Changes to a minibinder against an Imm33 domain-containing protein

The target is an immunity protein Imm33 domain-containing protein from Actinomycetes.

Target sequence: MWFGDLAKAAIVSARVARDGVPAGWLYREDPDHDGDSGWRVFAGDESQEYVDDSANAAVVPLRDLIKAEPALEELFEAPSGSAFERGADGFVKAER

Starting binder, 85 residues: DEDRDEAVKREADNVEFAIAYAKAQFFKGEINPREGVNDLKRRIREMERLLEILEGIGNERLARELRRRIRALERFIDELAKRID

Backbone model:
């Protein structure tokens, strides 16, 4: 179960996946399919125009996100509907 | 056709990403509930176009998954709309 979850993928802003910007906002949707973790990951500086360009999104395994930023591992255990925002002292769970 | 299936899946992933972006903008106060509802309704129309493609090529598994996502988004929009006024 633990390793199976980390093999699933997130949809990630290219700002995080390609440009190396630390994750700034995360939201977990219900998964679309068995390989989808439900996580959507942003840097937080993206414009609407940037997001609308499909070249600016990447599908990335959770294990690769954790390798780049280990603090994400504990966040990825949260259930669907969870959101986190990077604050001054780490990630803070956002209320809906 | 696996190539067409993958192309639709990539476009659906982008729409899902745009949906999550709109929700984040709303939660951060960057857009109001009315703007959020309008943006998410646009995303429903995008998913409906993709659904028509999946139905046309006969990929019922992906079509069922996309229908589920559309219904979930409709429920979220209904809840968001209650907070406009």

All structures and binding effects here are model predictions, and experiments might show something different.

The starting binder is the first template, and mutant 1 changes it by F17W. Binder F17, in helix 1, packs against target I11, V12, S13, F42, V51 and A57. According to the prediction, F17W makes the binder worse at holding the target. The mutant cannot be placed reliably, so its contacts are unknown. The larger indole ring may be too bulky for this mostly hydrophobic pocket.

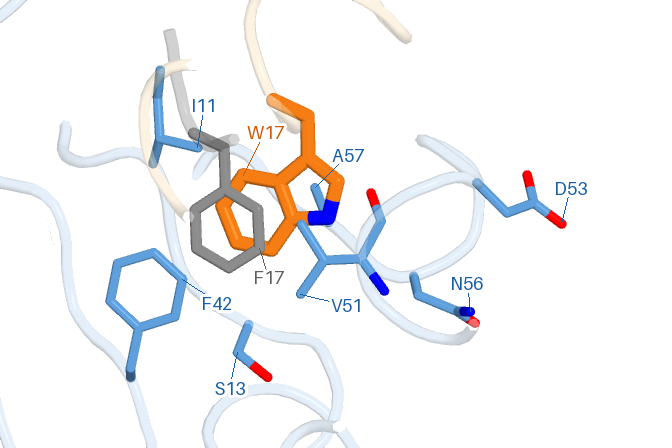
F17W with the old side chain in gray, the new one in orange, and target I11, S13, F42, V51, D53, N56 and A57 in blue. Each close-up shows one of several predicted models, with close polar atoms joined by dashes; the text follows the consensus of the predictions, so the two can differ.

Mutant 2 combines F17K, at the same pocket, with K28P, further along helix 1 where the lysine rests on target W25. Predicted target engagement is reduced relative to the template. No dependable binding geometry emerges. Burying a charge among hydrophobic residues is costly and proline tends to disrupt helices, so either change could be responsible.

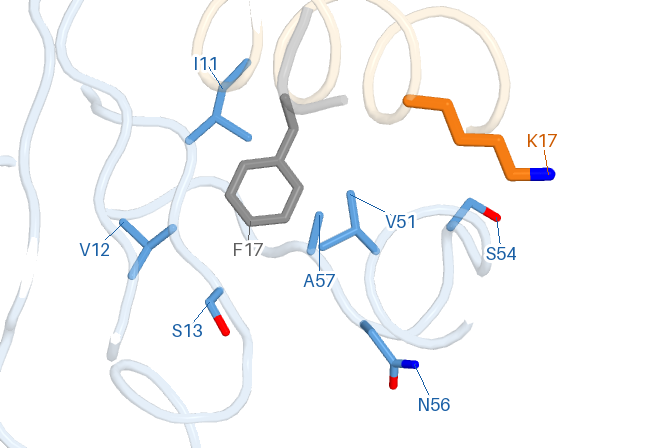
F17K, with the mutant laid onto the template's pose, beside target I11, V12, S13, V51, S54, N56 and A57.

Mutant 3 is Y21K, in helix 1. The tyrosine lies against target F42, E46, Q48 and V51 and hydrogen bonds to the backbone of E46 and Q48. Against the template, Y21K loses on predicted affinity. Its position on the target is uncertain. A flexible, charged lysine is probably a poor substitute for a flat ring that both packs and hydrogen bonds.

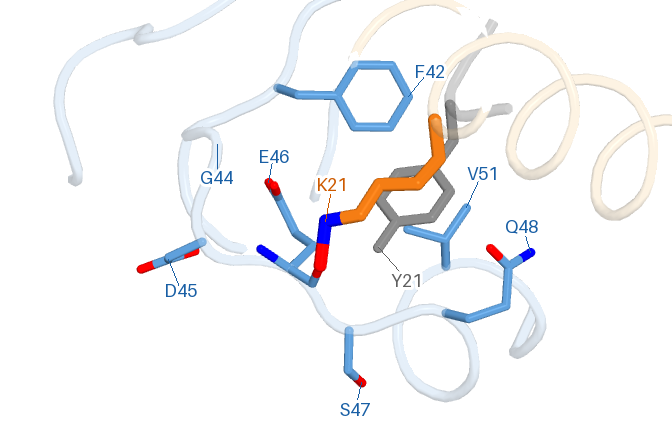
Y21K with target F42, G44, D45, E46, S47, Q48 and V51.

Mutant 4 pairs R43I in helix 2 with R69M in helix 3. Binder R43 forms a salt bridge with target D52, while binder R69 both packs and pairs its charge with target D32. This mutant may well bind less tightly than the template, going by the model. It has no trustworthy pose. Neither replacement can form a salt bridge, a plausible cause, although the effects of the two changes cannot be separated.

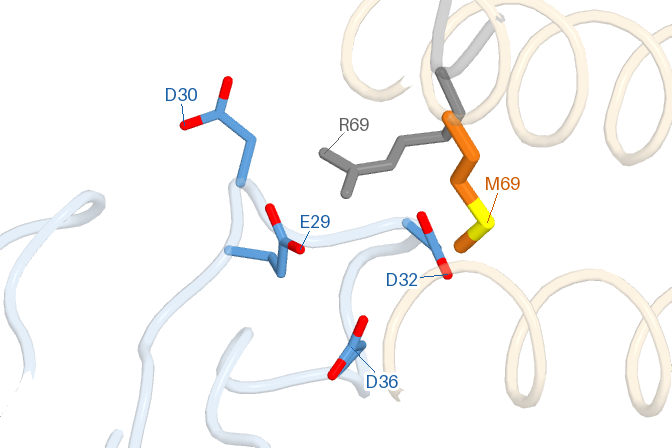
R69M, with the mutant overlaid on the template's pose, near target E29, D30, D32 and D36.

Mutant 5 is F76L, at a helix 3 residue that only grazes target R96. With F76L in place, the binder is predicted to match the template. The leucine makes no lasting target contact, and binder F27 picks up target E95. The ring at position 76 seems to contribute little.

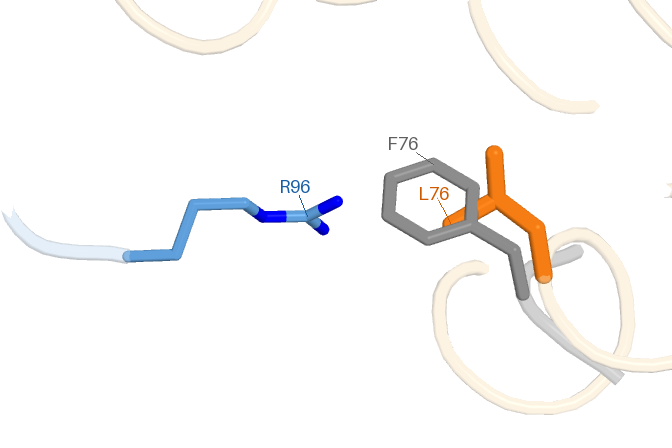
F76L beside target R96.

Mutant 6 replaces the same phenylalanine near target R96 with a larger ring, F76W. No effect on affinity is expected. The tryptophan donates a hydrogen bond to target Y27, but at the edge of an interface such a bond may simply replace one to water. The starting binder remains the template.

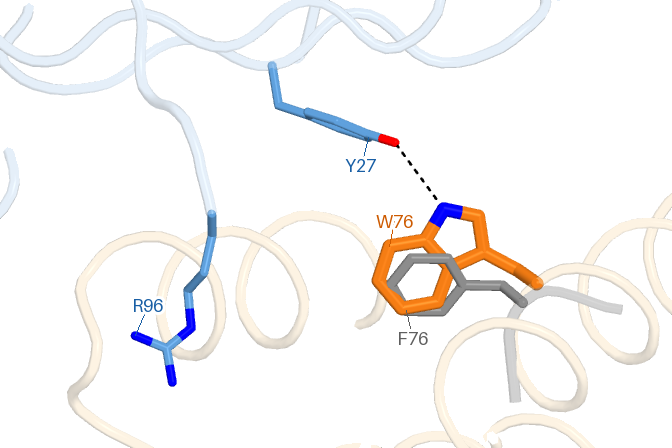
F76W beside target Y27 and R96.

Mutant 7 carries Y21H and K28R, both in helix 1. Binder Y21 contacts target F42, E46, Q48 and V51, and binder K28 leans on target W25. The model says the pair makes the binder better at holding the target, and both changes enter the template. The histidine keeps the packing against target F42 and V51 and the bond to the E46 backbone, but gives up Q48. The arginine still meets target W25. Unlike lysine, histidine preserves a flat, hydrogen-bonding ring at position 21, which may be why it is tolerated. Neither change can be credited alone.

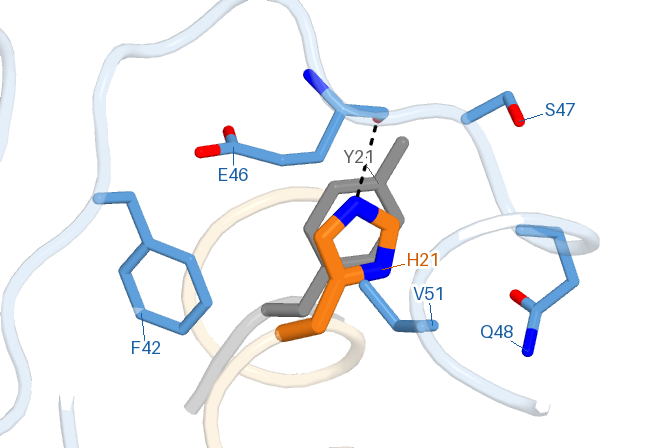
Y21H with target F42, E46, S47, Q48 and V51.

Mutant 8 is F27W, in helix 1, where the phenylalanine touches target W25 and R96. Computed target engagement improves relative to the template, and the change is kept. The tryptophan retains those partners and also reaches target Y27. Its broader ring probably covers more of this aromatic patch.

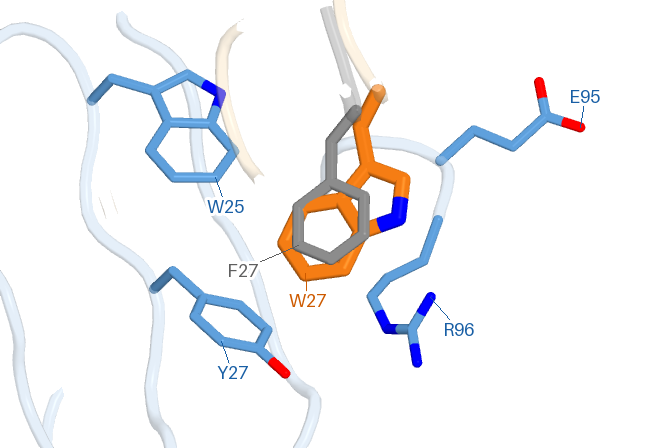
Binder F27W with target W25, Y27, E95 and R96.

Mutant 9 is L54A, at a helix 2 position with no consistent target contact. Against the template, L54A wins on modelled affinity and is carried forward. The alanine does not engage the target either, so contacts do not explain the gain. An adjustment in how the binder's helices pack is one possibility.

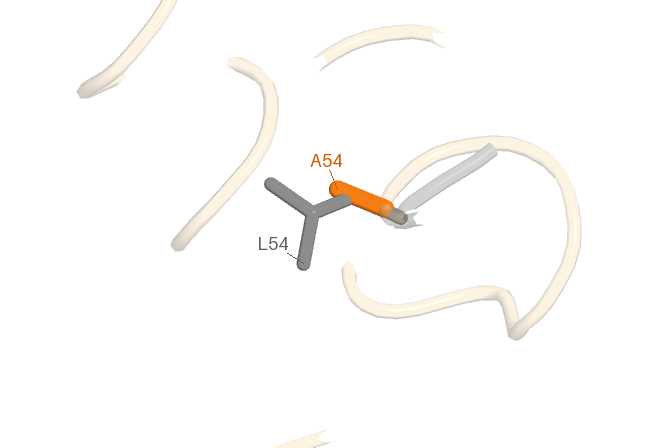
L54A, with no target residue close enough to be drawn.

Mutant 10 is R10F, in helix 1, where the arginine has no regular partner on the target. The prediction suggests that this mutant may well bind far less tightly than the template. The phenylalanine finds no partner either, but other contacts shift. Binder A20 and W27 gain target Y27 and A83, respectively, while binder D13, F17 and K23 lose their packing against target I11, V12 and E29. The effect looks indirect, perhaps through the seating of helix 1.

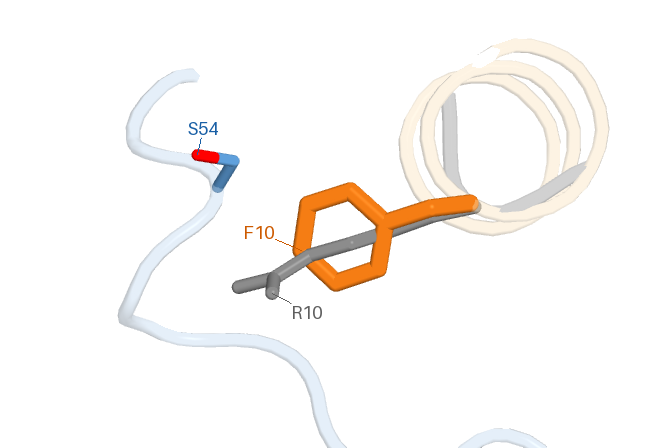
R10F near target S54.

Mutant 11 combines E16I in helix 1 with D39Y in helix 2. Binder E16 touches target I11 and forms a salt bridge with target R40, close to the target's acidic E29 and D32. Binder D39 hydrogen bonds to target Q48. With both changes in place, the binder appears in the model to underperform the template. The isoleucine rests on target D32, and the tyrosine packs and hydrogen bonds with target Q48 and D52. Binder H21 and the A18 backbone also gain bonds to target Q48. These additions may be outweighed by losing the salt bridges from binder E16 to target R40 and from binder K23 to target E29.

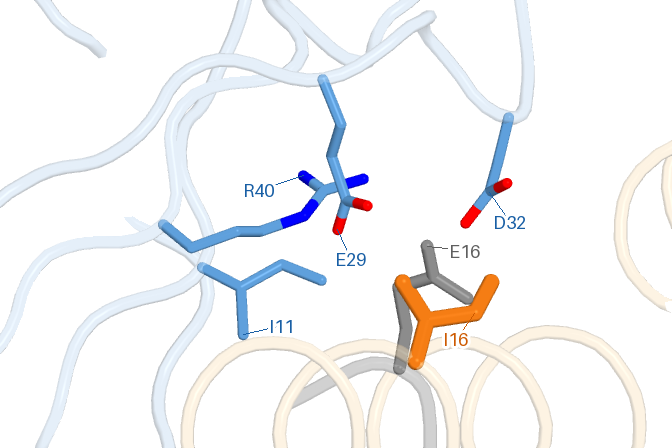
E16I with target I11, E29, D32 and R40.

Mutant 12 is A24S, in helix 1, where the alanine sits against target W25. The predicted effect on affinity is strongly beneficial, and A24S joins the template. Serine preserves the packing and adds a hydrogen bond to that tryptophan. Elsewhere, binder F17 trades target V12 for N56, binder A20 gains target Y27, and binder D13 and K23 stop packing against target I11 and E29. The likely reason for the gain is a hydroxyl that finds a polar partner while adding very little bulk.

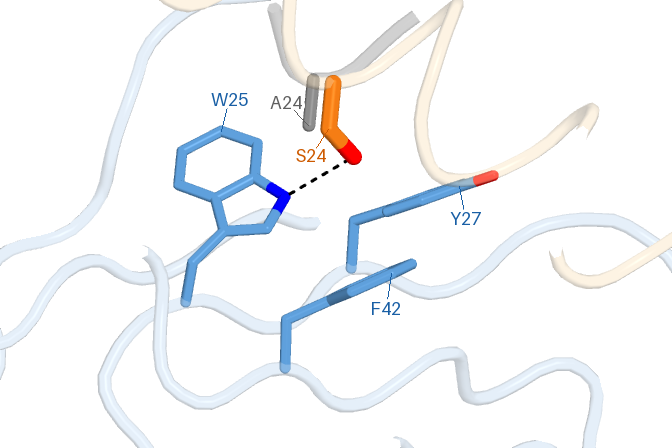
A24S with target W25, Y27 and F42.

Mutant 13 is A22I, at a helix 1 alanine with no persistent target contact. According to the prediction, A22I makes the binder much worse at holding the target. The isoleucine just brushes target Q48, binder H21 gains a hydrogen bond to that residue, and binder W27 picks up target W25 and A83. These contacts do not account for the loss. A bulky, beta-branched side chain may disturb the binder's own packing.

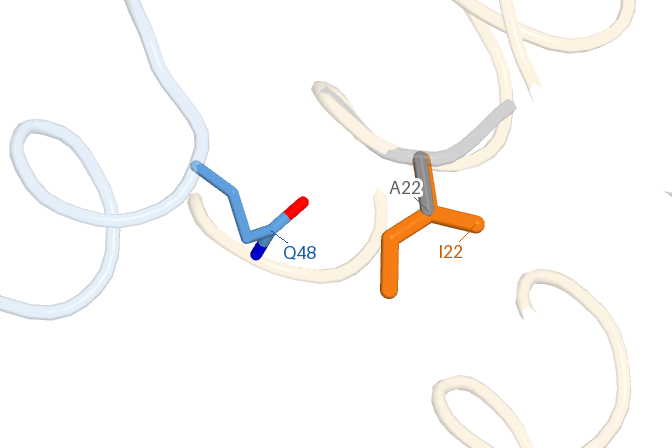
A22I near target Q48.

Mutant 14 is E16I alone. In the current template, binder E16 packs against target I11 and D32, with the negative charges of target E29 and D32 nearby. Modelled target engagement is greatly reduced relative to the template. The isoleucine keeps only target I11. Binder F17 shifts from target N56 back to V12, and binder N14 and H21 gain hydrogen bonds to the target's V51 backbone and Q48, respectively. Removing an apparent repulsion does not help, and the contacts give no clear reason. The glutamate may still benefit from target R40, its partner in an earlier template.

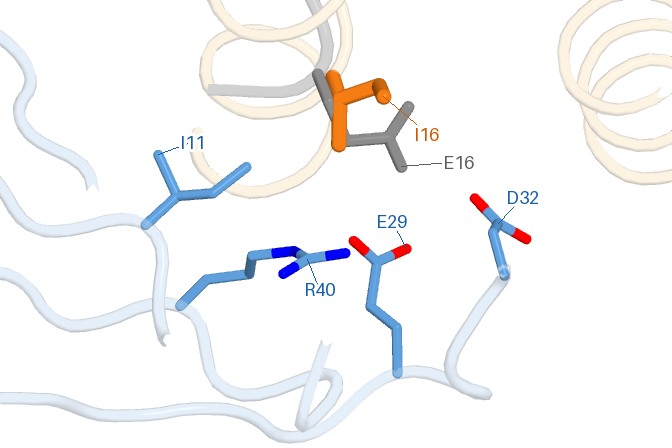
E16I beside target I11, E29, D32 and R40.

Mutant 15 is R42Q, at a helix 2 arginine that forms a salt bridge with target D52. Against the template, R42Q ties on predicted affinity and is not adopted. The glutamine has no stable contact with the target. The bridge may be dispensable because binder R43 also pairs with target D52.

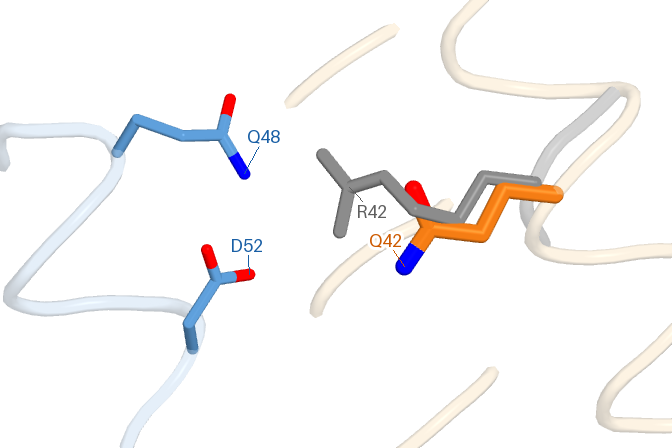
R42Q with target Q48 and D52.

Mutant 16 is D13E, in helix 1, where the aspartate lies against target V59. Taken alone, this change may well loosen binding relative to the template, as modelled. The glutamate still touches target V59. Binder W27 gains target W25 and A83, but binder H21 loses its packing against target E46, and binder R83 comes near the like-charged target R96. The longer side chain may nudge the binder into a less favorable position.

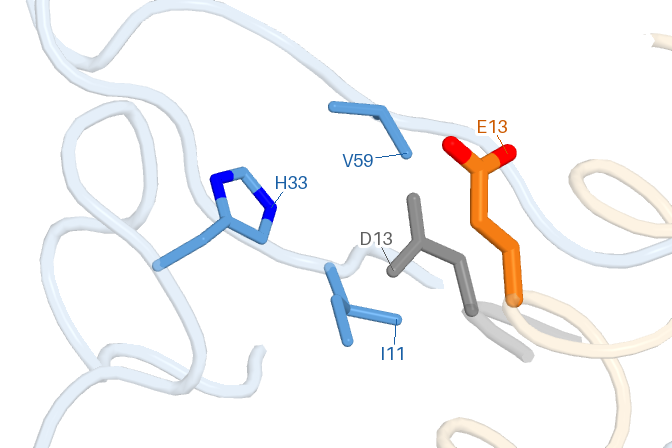
D13E with target I11, H33 and V59.

Mutant 17 combines E16I and W27M in helix 1. Binder E16 touches target I11 and D32, and binder W27 touches target Y27 and R96. With these changes in place, the binder is predicted to fall far short of the template. The isoleucine keeps target I11 and D32, while the methionine meets target W25 and Y27 but not R96. Among other shifts, binder D13, F17 and A20 lose target V59, N56 and Y27, respectively. E16I alone already carries a large penalty, so the part played by W27M is unclear.

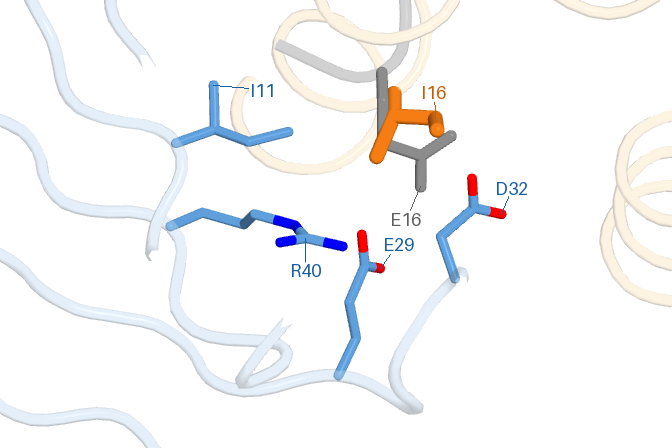
E16I near target I11, E29, D32 and R40.

The best design overall is mutant 12, which carries Y21H, A24S, F27W, K28R and L54A and is predicted to bind far better than the starting binder.

Final sequence: DEDRDEAVKREADNVEFAIAHAKSQFWRGEINPREGVNDLKRRIREMERLLEIAEGIGNERLARELRRRIRALERFIDELAKRID

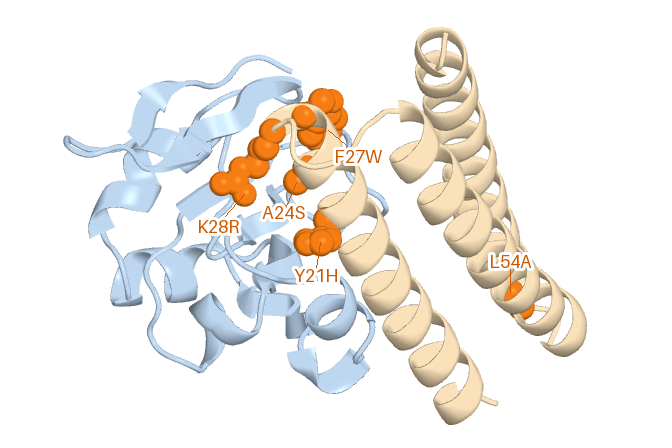
The whole final complex, with the target in pale blue, the binder in pale orange and the side chains that differ from the start as orange spheres.

The predictions favor an interface carried by binder helix 1. Position 17 prefers phenylalanine to tryptophan in the pocket around target I11, F42, V51 and A57, with the small binder A20 alongside, against target Y27, R40 and F42. Position 21 suits a ring that can also hydrogen bond to the target E46 backbone. Serine is strongly favored at 24, where it bonds to target W25, and tryptophan is favored at 27, against target Y27 and R96. Binder R28, introduced only together with H21, rests on target W25 and in the final complex also bonds to the target's G44 backbone and pairs with its E85.

Around this core, the favored design answers the target's acidic residues with positive charges: binder K23 for target E29, binder R69 for target D32, and binder R42 and R43 for target D52, although R42 appears dispensable. The predictions also favor keeping binder E16 and D13, and placing alanine at 54 for reasons the contacts do not reveal. They argue against lysine at 21, isoleucine at 16, and the paired changes F17K with K28P and R43I with R69M. They also strongly disfavor phenylalanine at 10 and isoleucine at 22, even though these positions make little or no contact with the target.